User: The target here is a toxin of the VapC family, from the type II toxin-antitoxin systems, in a Catalimonadaceae bacterium. The binder is a minibinder of 88 residues. I have these two sequences to start from.
Target, possibly one domain of the full protein: MKYLLDTNALLWAMENDGHLTEKAREAIINGDNDIYVSIASLWEIAIKLSINKLDLTKTIDEIIQEMEHQGMFILQISLNAIRNVRNMPFHHRDPFDRLIIAQAQADDLIVITKDEIFEEYQVKLHW
Starting binder: QNFSSETIAEAILIYKEAALALGEVEEAGEEDKDKIAEIMEFYSKKAAELGISKDEFKQIVKNHVKLAKRQGYEEYKAQYLAQKAALQ

In silico complex, binder last:
Amino acid sequence: MKYLLDTNALLWAMENDGHLTEKAREAIINGDNDIYVSIASLWEIAIKLSINKLDLTKTIDEIIQEMEHQGMFILQISLNAIRNVRNMPFHHRDPFDRLIIAQAQADDLIVITKDEIFEEYQVKLHW
Amino acid sequence: QNFSSETIAEAILIYKEAALALGEVEEAGEEDKDKIAEIMEFYSKKAAELGISKDEFKQIVKNHVKLAKRQGYEEYKAQYLAQKAALQ
């Protein structure tokens, strides 16, 4: 299976947080699955840390190192994802979420997210 | 497990060495289960010295093998050598 973590799922996995369901955790740790993290999630985290809107025990470099430790794929932004953002219905306003959804559409990825509004964009969810 | 940054850096070297060794077996056209098992046991023991369980090691190495294949083994090896040099 090919999964794309949303930003919250990534952070909950890194912090071993109880908000992450057992179903989501099992999918992430299973070496038979490909786990993707968007470059947009790393950008969102960096911004939120820079304006003190995110409380983490890890620096951005420690998050990247842990992603390397786990062998996660960093997903770059493609032109197809950009085209999807333009054409997406406007169900919510978070530009990072919209880009992550657009990437999942472009690459046919299942999104690991608690946010059920992602289904309104016709992407598969895992939670 | 809250591993230090130094411990994680050492663990990454172990995973990359294991992935490269497994890649050499595959490139030789050998599906030698005994050789694969020997490689896995050797590097699993090294990872255990850092506090990484056998189950965790097995799952993570699968991911590093996939990374090596996607990136290409020569580029992956170059990253390993650079990281190894930086850790010394």
What is this protein, and which part of it does the binder sit on?

Reply: VapC toxins are typically ribonucleases that a partner antitoxin keeps in check. The site has two neighbouring parts. One is a helix end, Gln65 to Gln70, running into a loop at Gly71 and Met72 and then Phe73. The other is a turn, Asn30 to Asn33, between a helix end (Ala27 to Ile29) and a strand (Asp34 to Tyr36). The binder lays helix 1 along the target's Gln65, Glu68 and His69, while its helix 3 spans both parts. The structures and the binding effects alike come from computation; nothing here has been measured.

User: Take helix 1 first. What does Ile8→Leu/Ala9→Val do, a reshaped side chain beside a slightly larger one?

Reply: This variant is predicted to bind worse, so the starting design remains the baseline. There, the binder's Ile8 rests against the target's Gln65 and His69, and Ala9 only grazes Gln65. The model doesn't settle on a reliable arrangement for the variant, so its contacts can't be read. Both mutations keep the surface greasy, which suggests that shape matters here, but the pair can't be split.

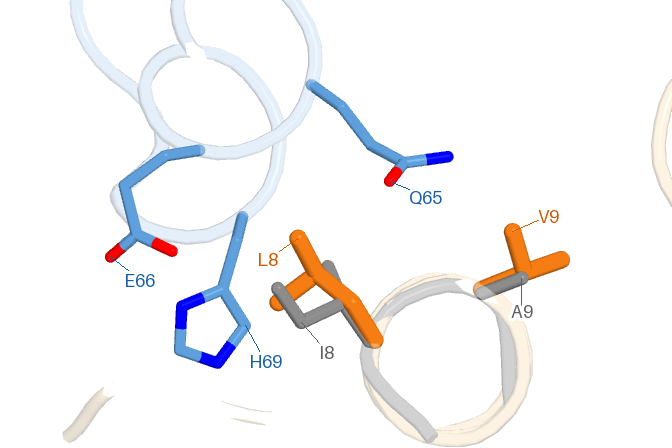
Binder mutations Ile8→Leu and Ala9→Val near the target's Gln65, Glu66 and His69 (blue), with old side chains gray and new ones orange. Only one of the repeated predictions is pictured each time, with dashes for its possible hydrogen bonds; the text follows the consensus of the predictions, so the two can differ.

User: Next is Ala11→Met/Ala68→Gly, which lengthens a side chain on helix 1 and removes one on helix 3.

Reply: Predicted binding is improved, and both mutations carry forward into a new baseline. Ala11 of the binder makes only slight contact with the target's His69, whereas Met11 lies firmly against it. Position 68 has no steady contact with the target before or after. The longer, greasy Met probably helps by covering more of His69, though the two mutations are never tested apart.

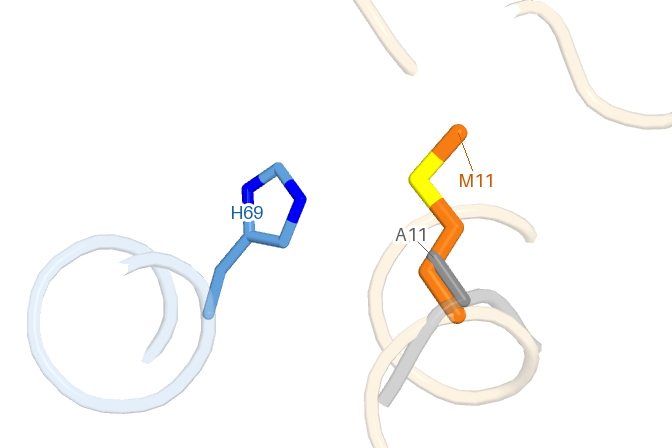
Binder mutation Ala11→Met beside the target's His69.

User: Lys66→Arg, on helix 3, keeps the positive charge and changes the group that carries it. What happens?

Reply: Predicted affinity falls, and the baseline stays as it was. Lys66 of the binder hydrogen-bonds to the backbone of the target's Gly31 and Asn33 and forms a salt bridge with Asp34. Arg66 is modelled with all of those and also leans on Asp34. The contacts therefore don't explain the loss. Arg is bulkier than Lys and may fit less comfortably, but that is only a guess.

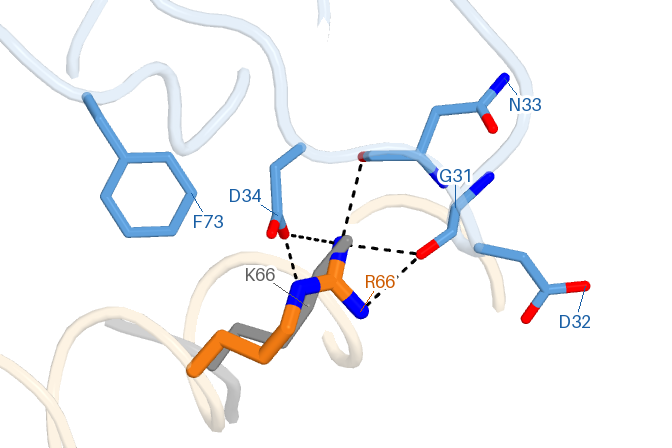
Binder mutation Lys66→Arg near the target's Gly31, Asp32, Asn33, Asp34 and Phe73.

User: And Ile60→Tyr/His64→Leu? One helix 3 residue gains an aromatic ring with a hydroxyl, and another loses its polar ring.

Reply: This variant is predicted to bind far worse and is dropped. In the baseline, the binder's Ile60 sits against the target's Gln70, while His64 hydrogen-bonds to the backbone of Glu68 and His69 and touches Gly71. No trustworthy pose emerges for the variant. Leu64 can't make side-chain hydrogen bonds, which is a likely part of the problem, but the bulkier Tyr60 may be to blame as well.

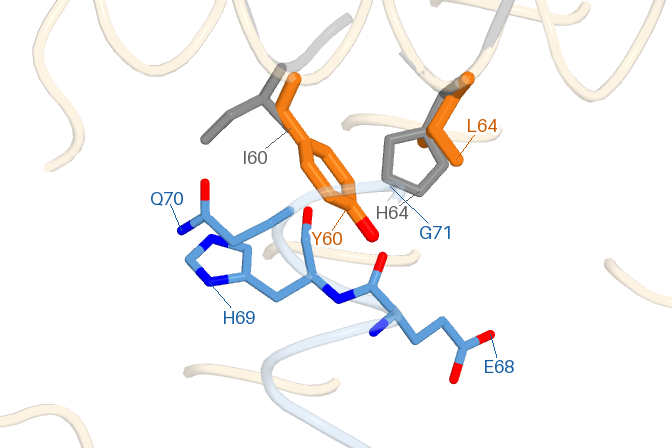
Binder mutations Ile60→Tyr and His64→Leu near the target's Glu68, His69, Gln70 and Gly71, with the variant laid onto the baseline's pose.

User: What about Gln59→Met/Lys62→Thr, also on helix 3? A polar side chain turns greasy, and a charged one becomes short and neutral.

Reply: A large predicted loss, so neither mutation is kept. The binder's Gln59 hydrogen-bonds to the backbone of the target's Gly31, and Met59 merely rests on that glycine. Lys62 has a salt bridge with Asp32, which Thr62 lacks. The disturbance spreads: the binder's His64 loses its bond to the backbone of His69 and its contact with Gly71. Losing a polar contact and a charge pair together plausibly accounts for the drop, but their shares are unknown.

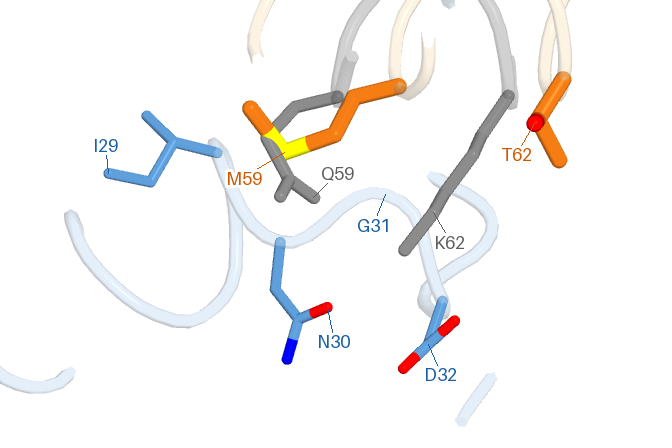
Binder mutations Gln59→Met and Lys62→Thr near the target's Ile29, Asn30, Gly31 and Asp32.

User: Back on helix 1, Tyr15→Lys swaps an aromatic ring for a flexible positive charge.

Reply: It is expected to hurt binding badly, and the baseline is unchanged. Tyr15 of the binder both packs against the target's His69 and hydrogen-bonds to it. With Lys15, the model finds no dependable placement, so there are no new contacts to compare. One inference is that a charged side chain suits this spot beside His69 poorly.

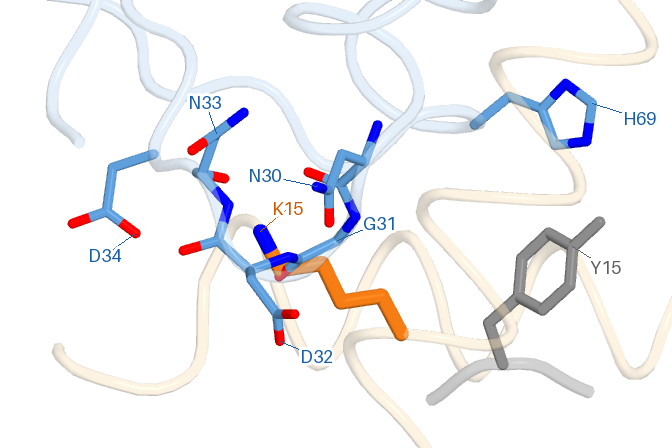
Binder mutation Tyr15→Lys near the target's Asn30, Gly31, Asp32, Asn33, Asp34 and His69, with the variant laid onto the baseline's pose.

User: Arg70→Trp, on helix 3, trades a long charged side chain for a large aromatic one. The target has Phe73 and Tyr36 in this area.

Reply: Predicted binding is greatly reduced, so Arg70 stays. The binder's Arg70 hydrogen-bonds to the target's Tyr36 and packs on Phe73. The modelling gives no firm pose for Trp70. Despite the aromatic neighbours, a wide, rigid ring system may not fit where a slender, polar chain does.

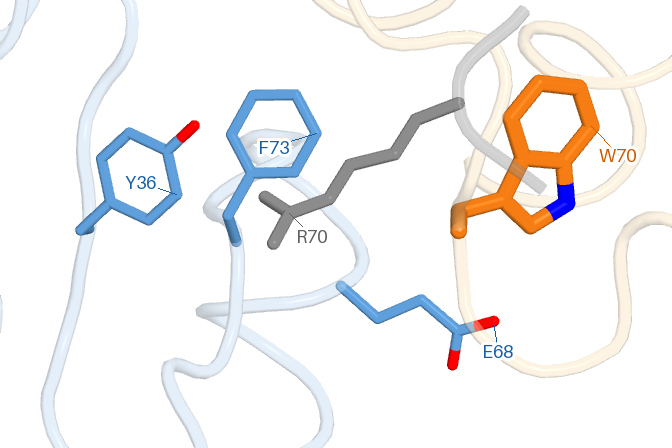
Binder mutation Arg70→Trp near the target's Tyr36, Glu68 and Phe73, with the variant laid onto the baseline's pose.

User: Tyr15→Phe keeps the ring and removes only the hydroxyl. How does that do?

Reply: The variant is predicted to bind worse, and Tyr15 is retained. The binder's Phe15 still packs on the target's His69, but the hydrogen bond that Tyr15 made to the same residue is gone. As this is a single mutation, the missing hydroxyl is the natural suspect.

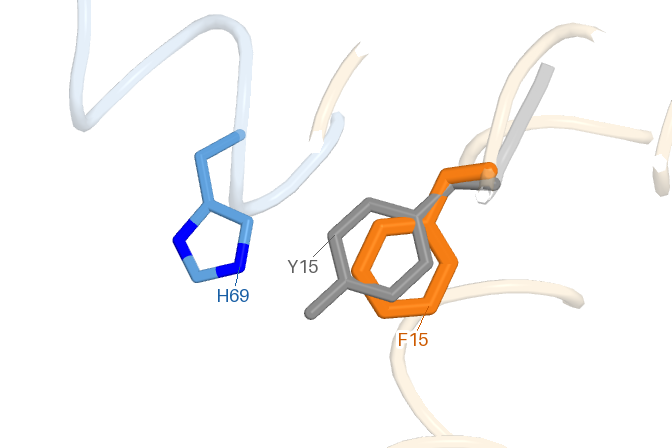
Binder mutation Tyr15→Phe beside the target's His69.

User: Consider Ile12→Val/Arg70→Glu: a slightly shorter greasy residue on helix 1, and a reversed charge on helix 3.

Reply: Predicted affinity falls a long way, and the baseline holds. On the binder, Ile12 touches the target's Glu68 and His69, while Val12 reaches only Glu68. Glu70 still packs on Phe73 but loses the hydrogen bond to Tyr36. A new contact between the binder's Gln59 and the target's Asn30 doesn't make up for this. Both changes remove something, so the loss can't be pinned on either.

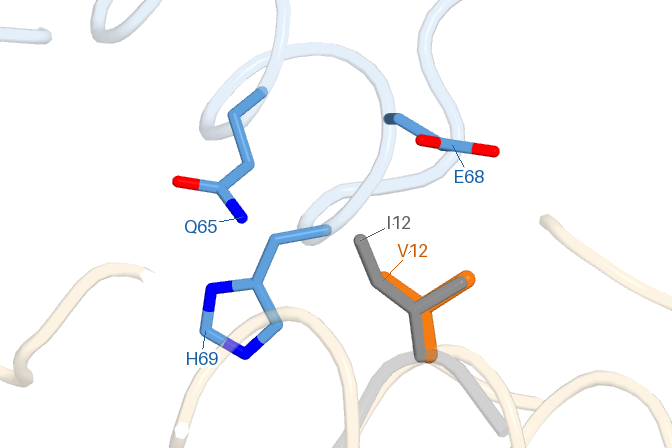
Binder mutation Ile12→Val near the target's Gln65, Glu68 and His69.

User: Asn63→Leu/Arg70→Leu makes two polar positions on helix 3 greasy. What is the effect?

Reply: A large predicted loss, and nothing is carried forward. The binder's Asn63 hydrogen-bonds to the backbone of the target's Gln70 and touches Gly71, while Arg70 bonds to Tyr36. The variant is modelled in a different pose, where Leu63 packs on Ile39, Leu42 and Trp43, and Leu70 on Glu68. Greasy side chains probably favour that greasier patch over the intended site.

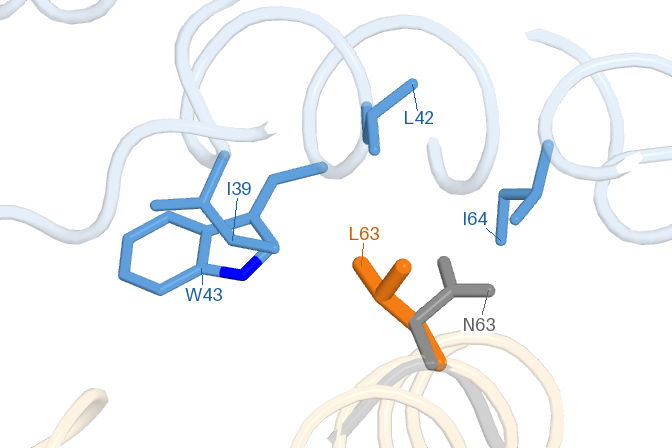
Binder mutation Asn63→Leu near the target's Ile39, Leu42, Trp43 and Ile64, with the old binder laid onto the new pose.

User: Asn63→Arg instead puts a long, positively charged side chain at that position.

Reply: This one is predicted to bind better, and Arg63 joins the baseline. Asn63 of the binder reaches the backbone of the target's Gln70 only. Arg63 keeps that hydrogen bond and adds others to the backbone of Ile28, Asn30 and Asn33, as well as packing on Gly31 and Gly71. The binder's Lys66 shifts a backbone bond from Asn33 to Asp32. Arg has the length and the several polar groups to serve both parts of the site at once, which likely explains the gain.

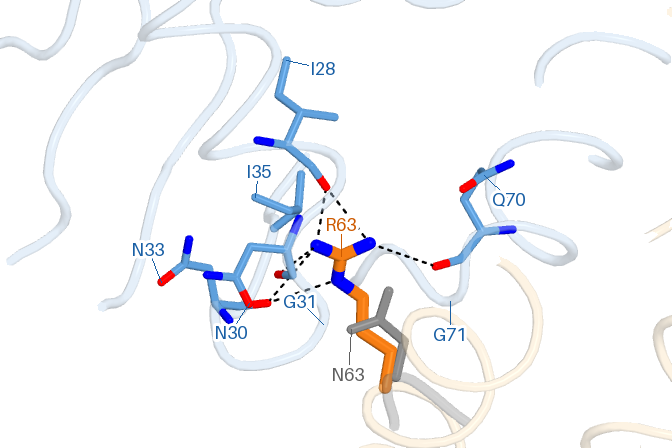
Binder mutation Asn63→Arg near the target's Ile28, Asn30, Gly31, Asn33, Ile35, Gln70 and Gly71.

User: Now Lys16→Arg/Leu67→Gln, a like-for-like charge on helix 1 and a greasy-to-polar change on helix 3.

Reply: Predicted binding is about the same, so the baseline isn't replaced. The salt bridge from binder position 16 to the target's Glu68 survives with Arg. Gln67 keeps Leu67's packing on Gly71 and Phe73 and adds a hydrogen bond to the backbone of Gly71. That extra bond brings no visible benefit here, though a small gain from one mutation could be hidden by a small cost from the other.

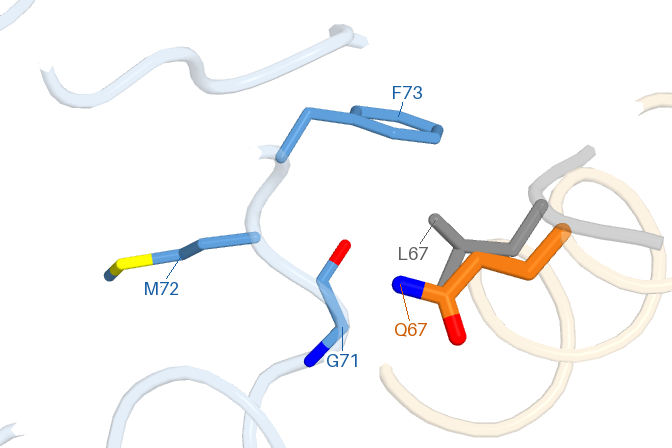
Binder mutation Leu67→Gln near the target's Gly71, Met72 and Phe73.

User: Leu67→Gln again, but with Tyr15→Leu in place of the helix 1 charge swap?

Reply: Predicted binding is improved, and both mutations enter the baseline. The binder's Gln67 packs as Leu67 did and hydrogen-bonds to the backbone of the target's Gly71 and Met72. Leu15, however, gives up Tyr15's hydrogen bond and hardly meets His69. That sits awkwardly with the loss predicted for Phe15, and the contacts don't resolve it. The gain belongs to the pair, with Gln67's new bonds as one plausible source.

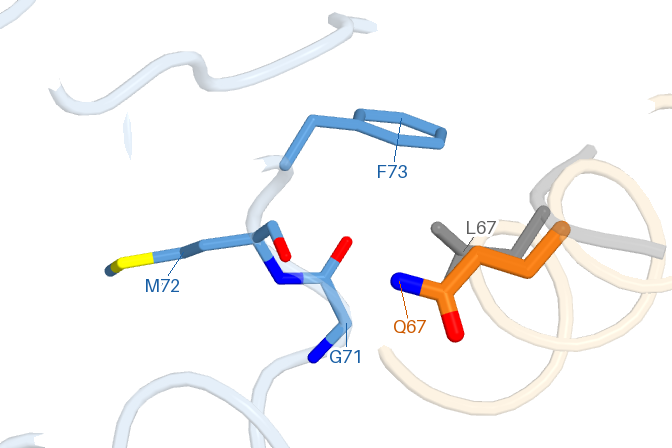
Binder mutation Leu67→Gln near the target's Gly71, Met72 and Phe73, here made together with Tyr15→Leu.

User: Met11→Leu/Gln59→Tyr is next: a shorter greasy residue on helix 1, and a large aromatic with a hydroxyl on helix 3.

Reply: The variant is predicted to bind much worse, and the baseline stands. Leu11 of the binder still packs on the target's His69, as Met11 did. Tyr59 gains packing on Ile29, Asn30 and Gly31 but loses Gln59's hydrogen bond to the backbone of Gly31. The added surface evidently doesn't compensate. The lost bond is the clearer change, though the pair leaves some doubt.

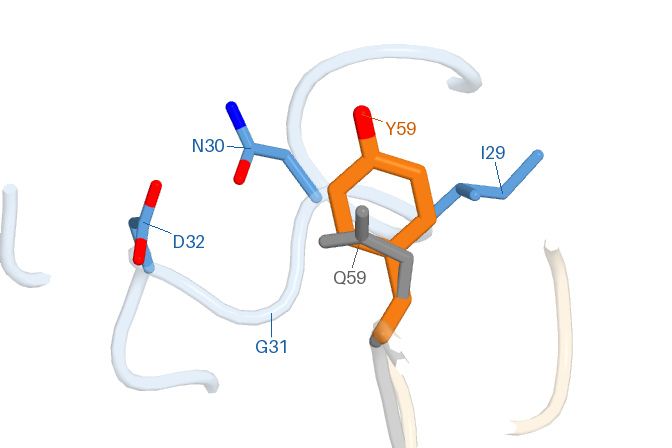
Binder mutation Gln59→Tyr near the target's Ile29, Asn30, Gly31 and Asp32.

User: What if position 63 becomes small and polar, with Arg63→Ser?

Reply: Predicted affinity falls, so Arg63 remains. In the current baseline, it hydrogen-bonds to the backbone of the target's Ile28, Asn30 and Asn33 and packs on Gly31 and Gly71. Ser63 keeps only the contact with Gly71. Ser is polar but short, so it probably can't reach the rest.

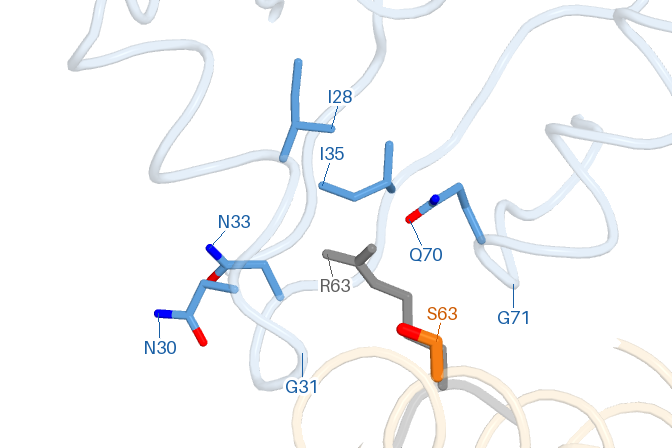
Binder mutation Arg63→Ser near the target's Ile28, Asn30, Gly31, Asn33, Ile35, Gln70 and Gly71.

User: Arg63→Ala/Lys66→Tyr removes two positive charges from helix 3 and adds a ring.

Reply: It is expected to hurt severely, and the baseline is kept. Besides Arg63's bonds, this puts at risk the binder's Lys66, which pairs with the target's Asp34 and hydrogen-bonds to the backbone of Asp32. The model reaches no reliable pose for the variant. Taking two positive charges away from an acidic turn is a reasonable explanation, but it doesn't say which matters more.

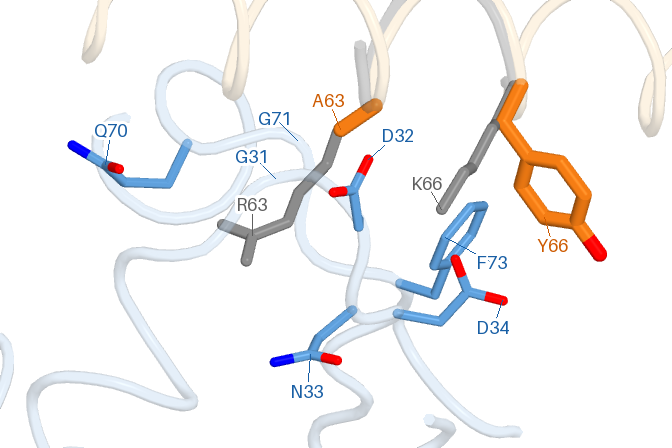
Binder mutations Arg63→Ala and Lys66→Tyr near the target's Gly31, Asp32, Asn33, Asp34, Gln70, Gly71 and Phe73, with the variant laid onto the baseline's pose.

User: Gln59→Leu, on its own, replaces a polar side chain with a greasy one of similar size.

Reply: A large predicted loss, and Gln59 stays. The hydrogen bond to the backbone of the target's Gly31 disappears, and Leu59 only skims Ile29 and Gly31. The binder's Arg63 picks up a bond to the backbone of Gln70, while Gln67 drops its bond to that of Met72. With one mutation made, the loss traces to position 59, most likely to the missing polar group.

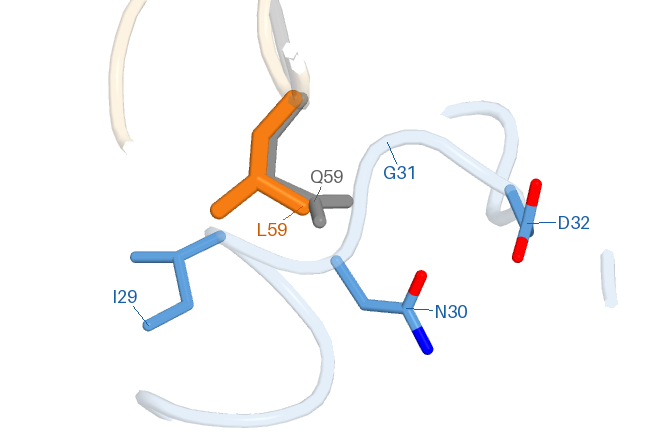
Binder mutation Gln59→Leu near the target's Ile29, Asn30, Gly31 and Asp32.

User: And Ile12→Val/Leu15→Glu, which trims helix 1 and adds a negative charge?

Reply: Predicted binding is strongly reduced, so neither mutation is adopted. The binder's Ile12 packs on the target's Glu68 and His69, and Leu15 lies close to His69. The variant has no pose worth reading in detail. Glu15 brings a negative charge near the target's Glu68, and like charges repel, which may contribute.

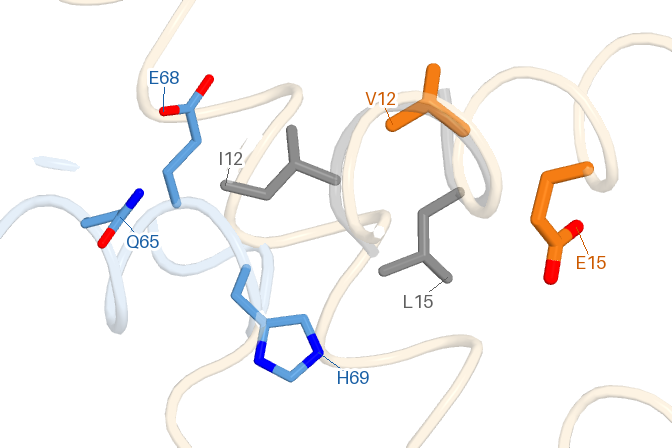
Binder mutations Ile12→Val and Leu15→Glu near the target's Gln65, Glu68 and His69, with the variant laid onto the baseline's pose.

User: Gln59→Phe tries an aromatic ring without a hydroxyl. What does that do?

Reply: This variant is predicted to bind far worse, and the baseline is unchanged. Phe59 of the binder packs on the target's Asn30 and Gly31, but the hydrogen bond to Gly31's backbone is lost. Arg63 gains a bond to the backbone of Gln70, and His64 loses its contact with Gly71. Again, packing seems a poor substitute for a polar group here.

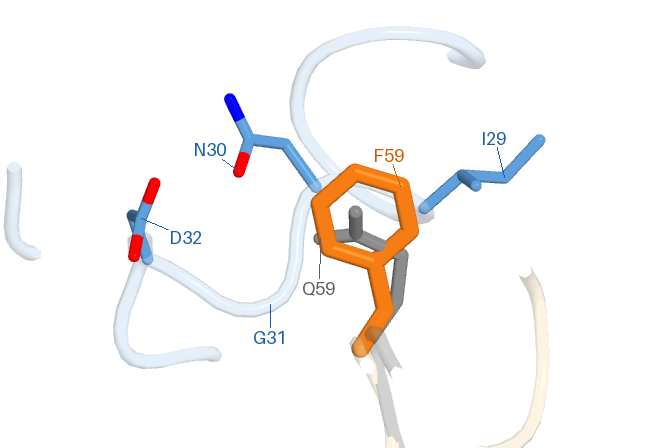
Binder mutation Gln59→Phe near the target's Ile29, Asn30, Gly31 and Asp32.

User: So which design comes out best overall?

Reply: It is the baseline carrying Ala11→Met, Tyr15→Leu, Asn63→Arg, Leu67→Gln and Ala68→Gly. It is predicted to bind far better than the starting design, with a confidently modelled interface.
Final binder: QNFSSETIAEMILILKEAALALGEVEEAGEEDKDKIAEIMEFYSKKAAELGISKDEFKQIVKRHVKQGKRQGYEEYKAQYLAQKAALQ

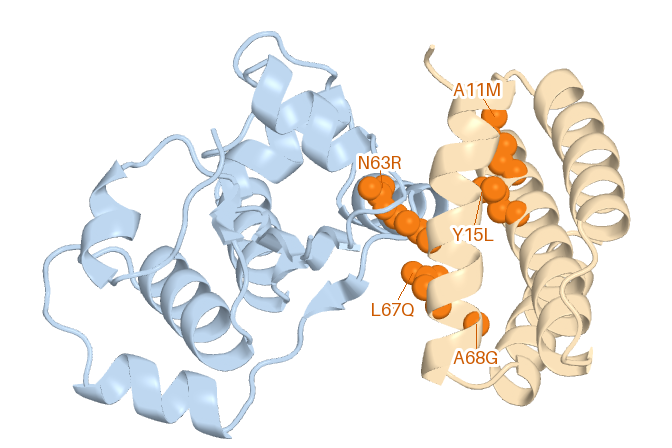
The whole final complex, with the target pale blue, the binder pale orange, and the side chains that differ from the start as orange spheres.

User: What does this target want from a binder, then?

Reply: The predictions favor a polar, partly positive helix 3 and a mostly greasy helix 1. On helix 3, Gln59 is the firmest lesson: Leu and Phe each cost a great deal alone, and Met and Tyr did so in pairs. It needs a side chain that hydrogen-bonds to the backbone of the target's Gly31. Position 63 favors a long Arg that reaches the backbone around the turn, and Ser falls short. Lys66 faces Asp34 and is better left as Lys, since even Arg is predicted to be worse. Arg70 should stay, as Trp alone is very costly. Lys62, opposite Asp32, and His64 also look worth keeping, though they were changed only alongside other residues. Gln67 is compatible with good binding, but its own benefit is unproven.

On helix 1, the predictions favor greasy side chains against His69: Ile8, Met11 and Ile12, with the evidence for each coming from paired mutations. Position 15 is less settled. Lys is very poor there, Glu fails in a pair, Phe is worse than Tyr, and Leu is accepted alongside Gln67. Lys16 pairs with Glu68, and Arg appears tolerated.

What to avoid is greasy or aromatic bulk on helix 3 where the target offers backbone polar groups, and the loss of positive charge facing Asp32 and Asp34. More contact surface alone isn't expected to repay a lost hydrogen bond at Gln59.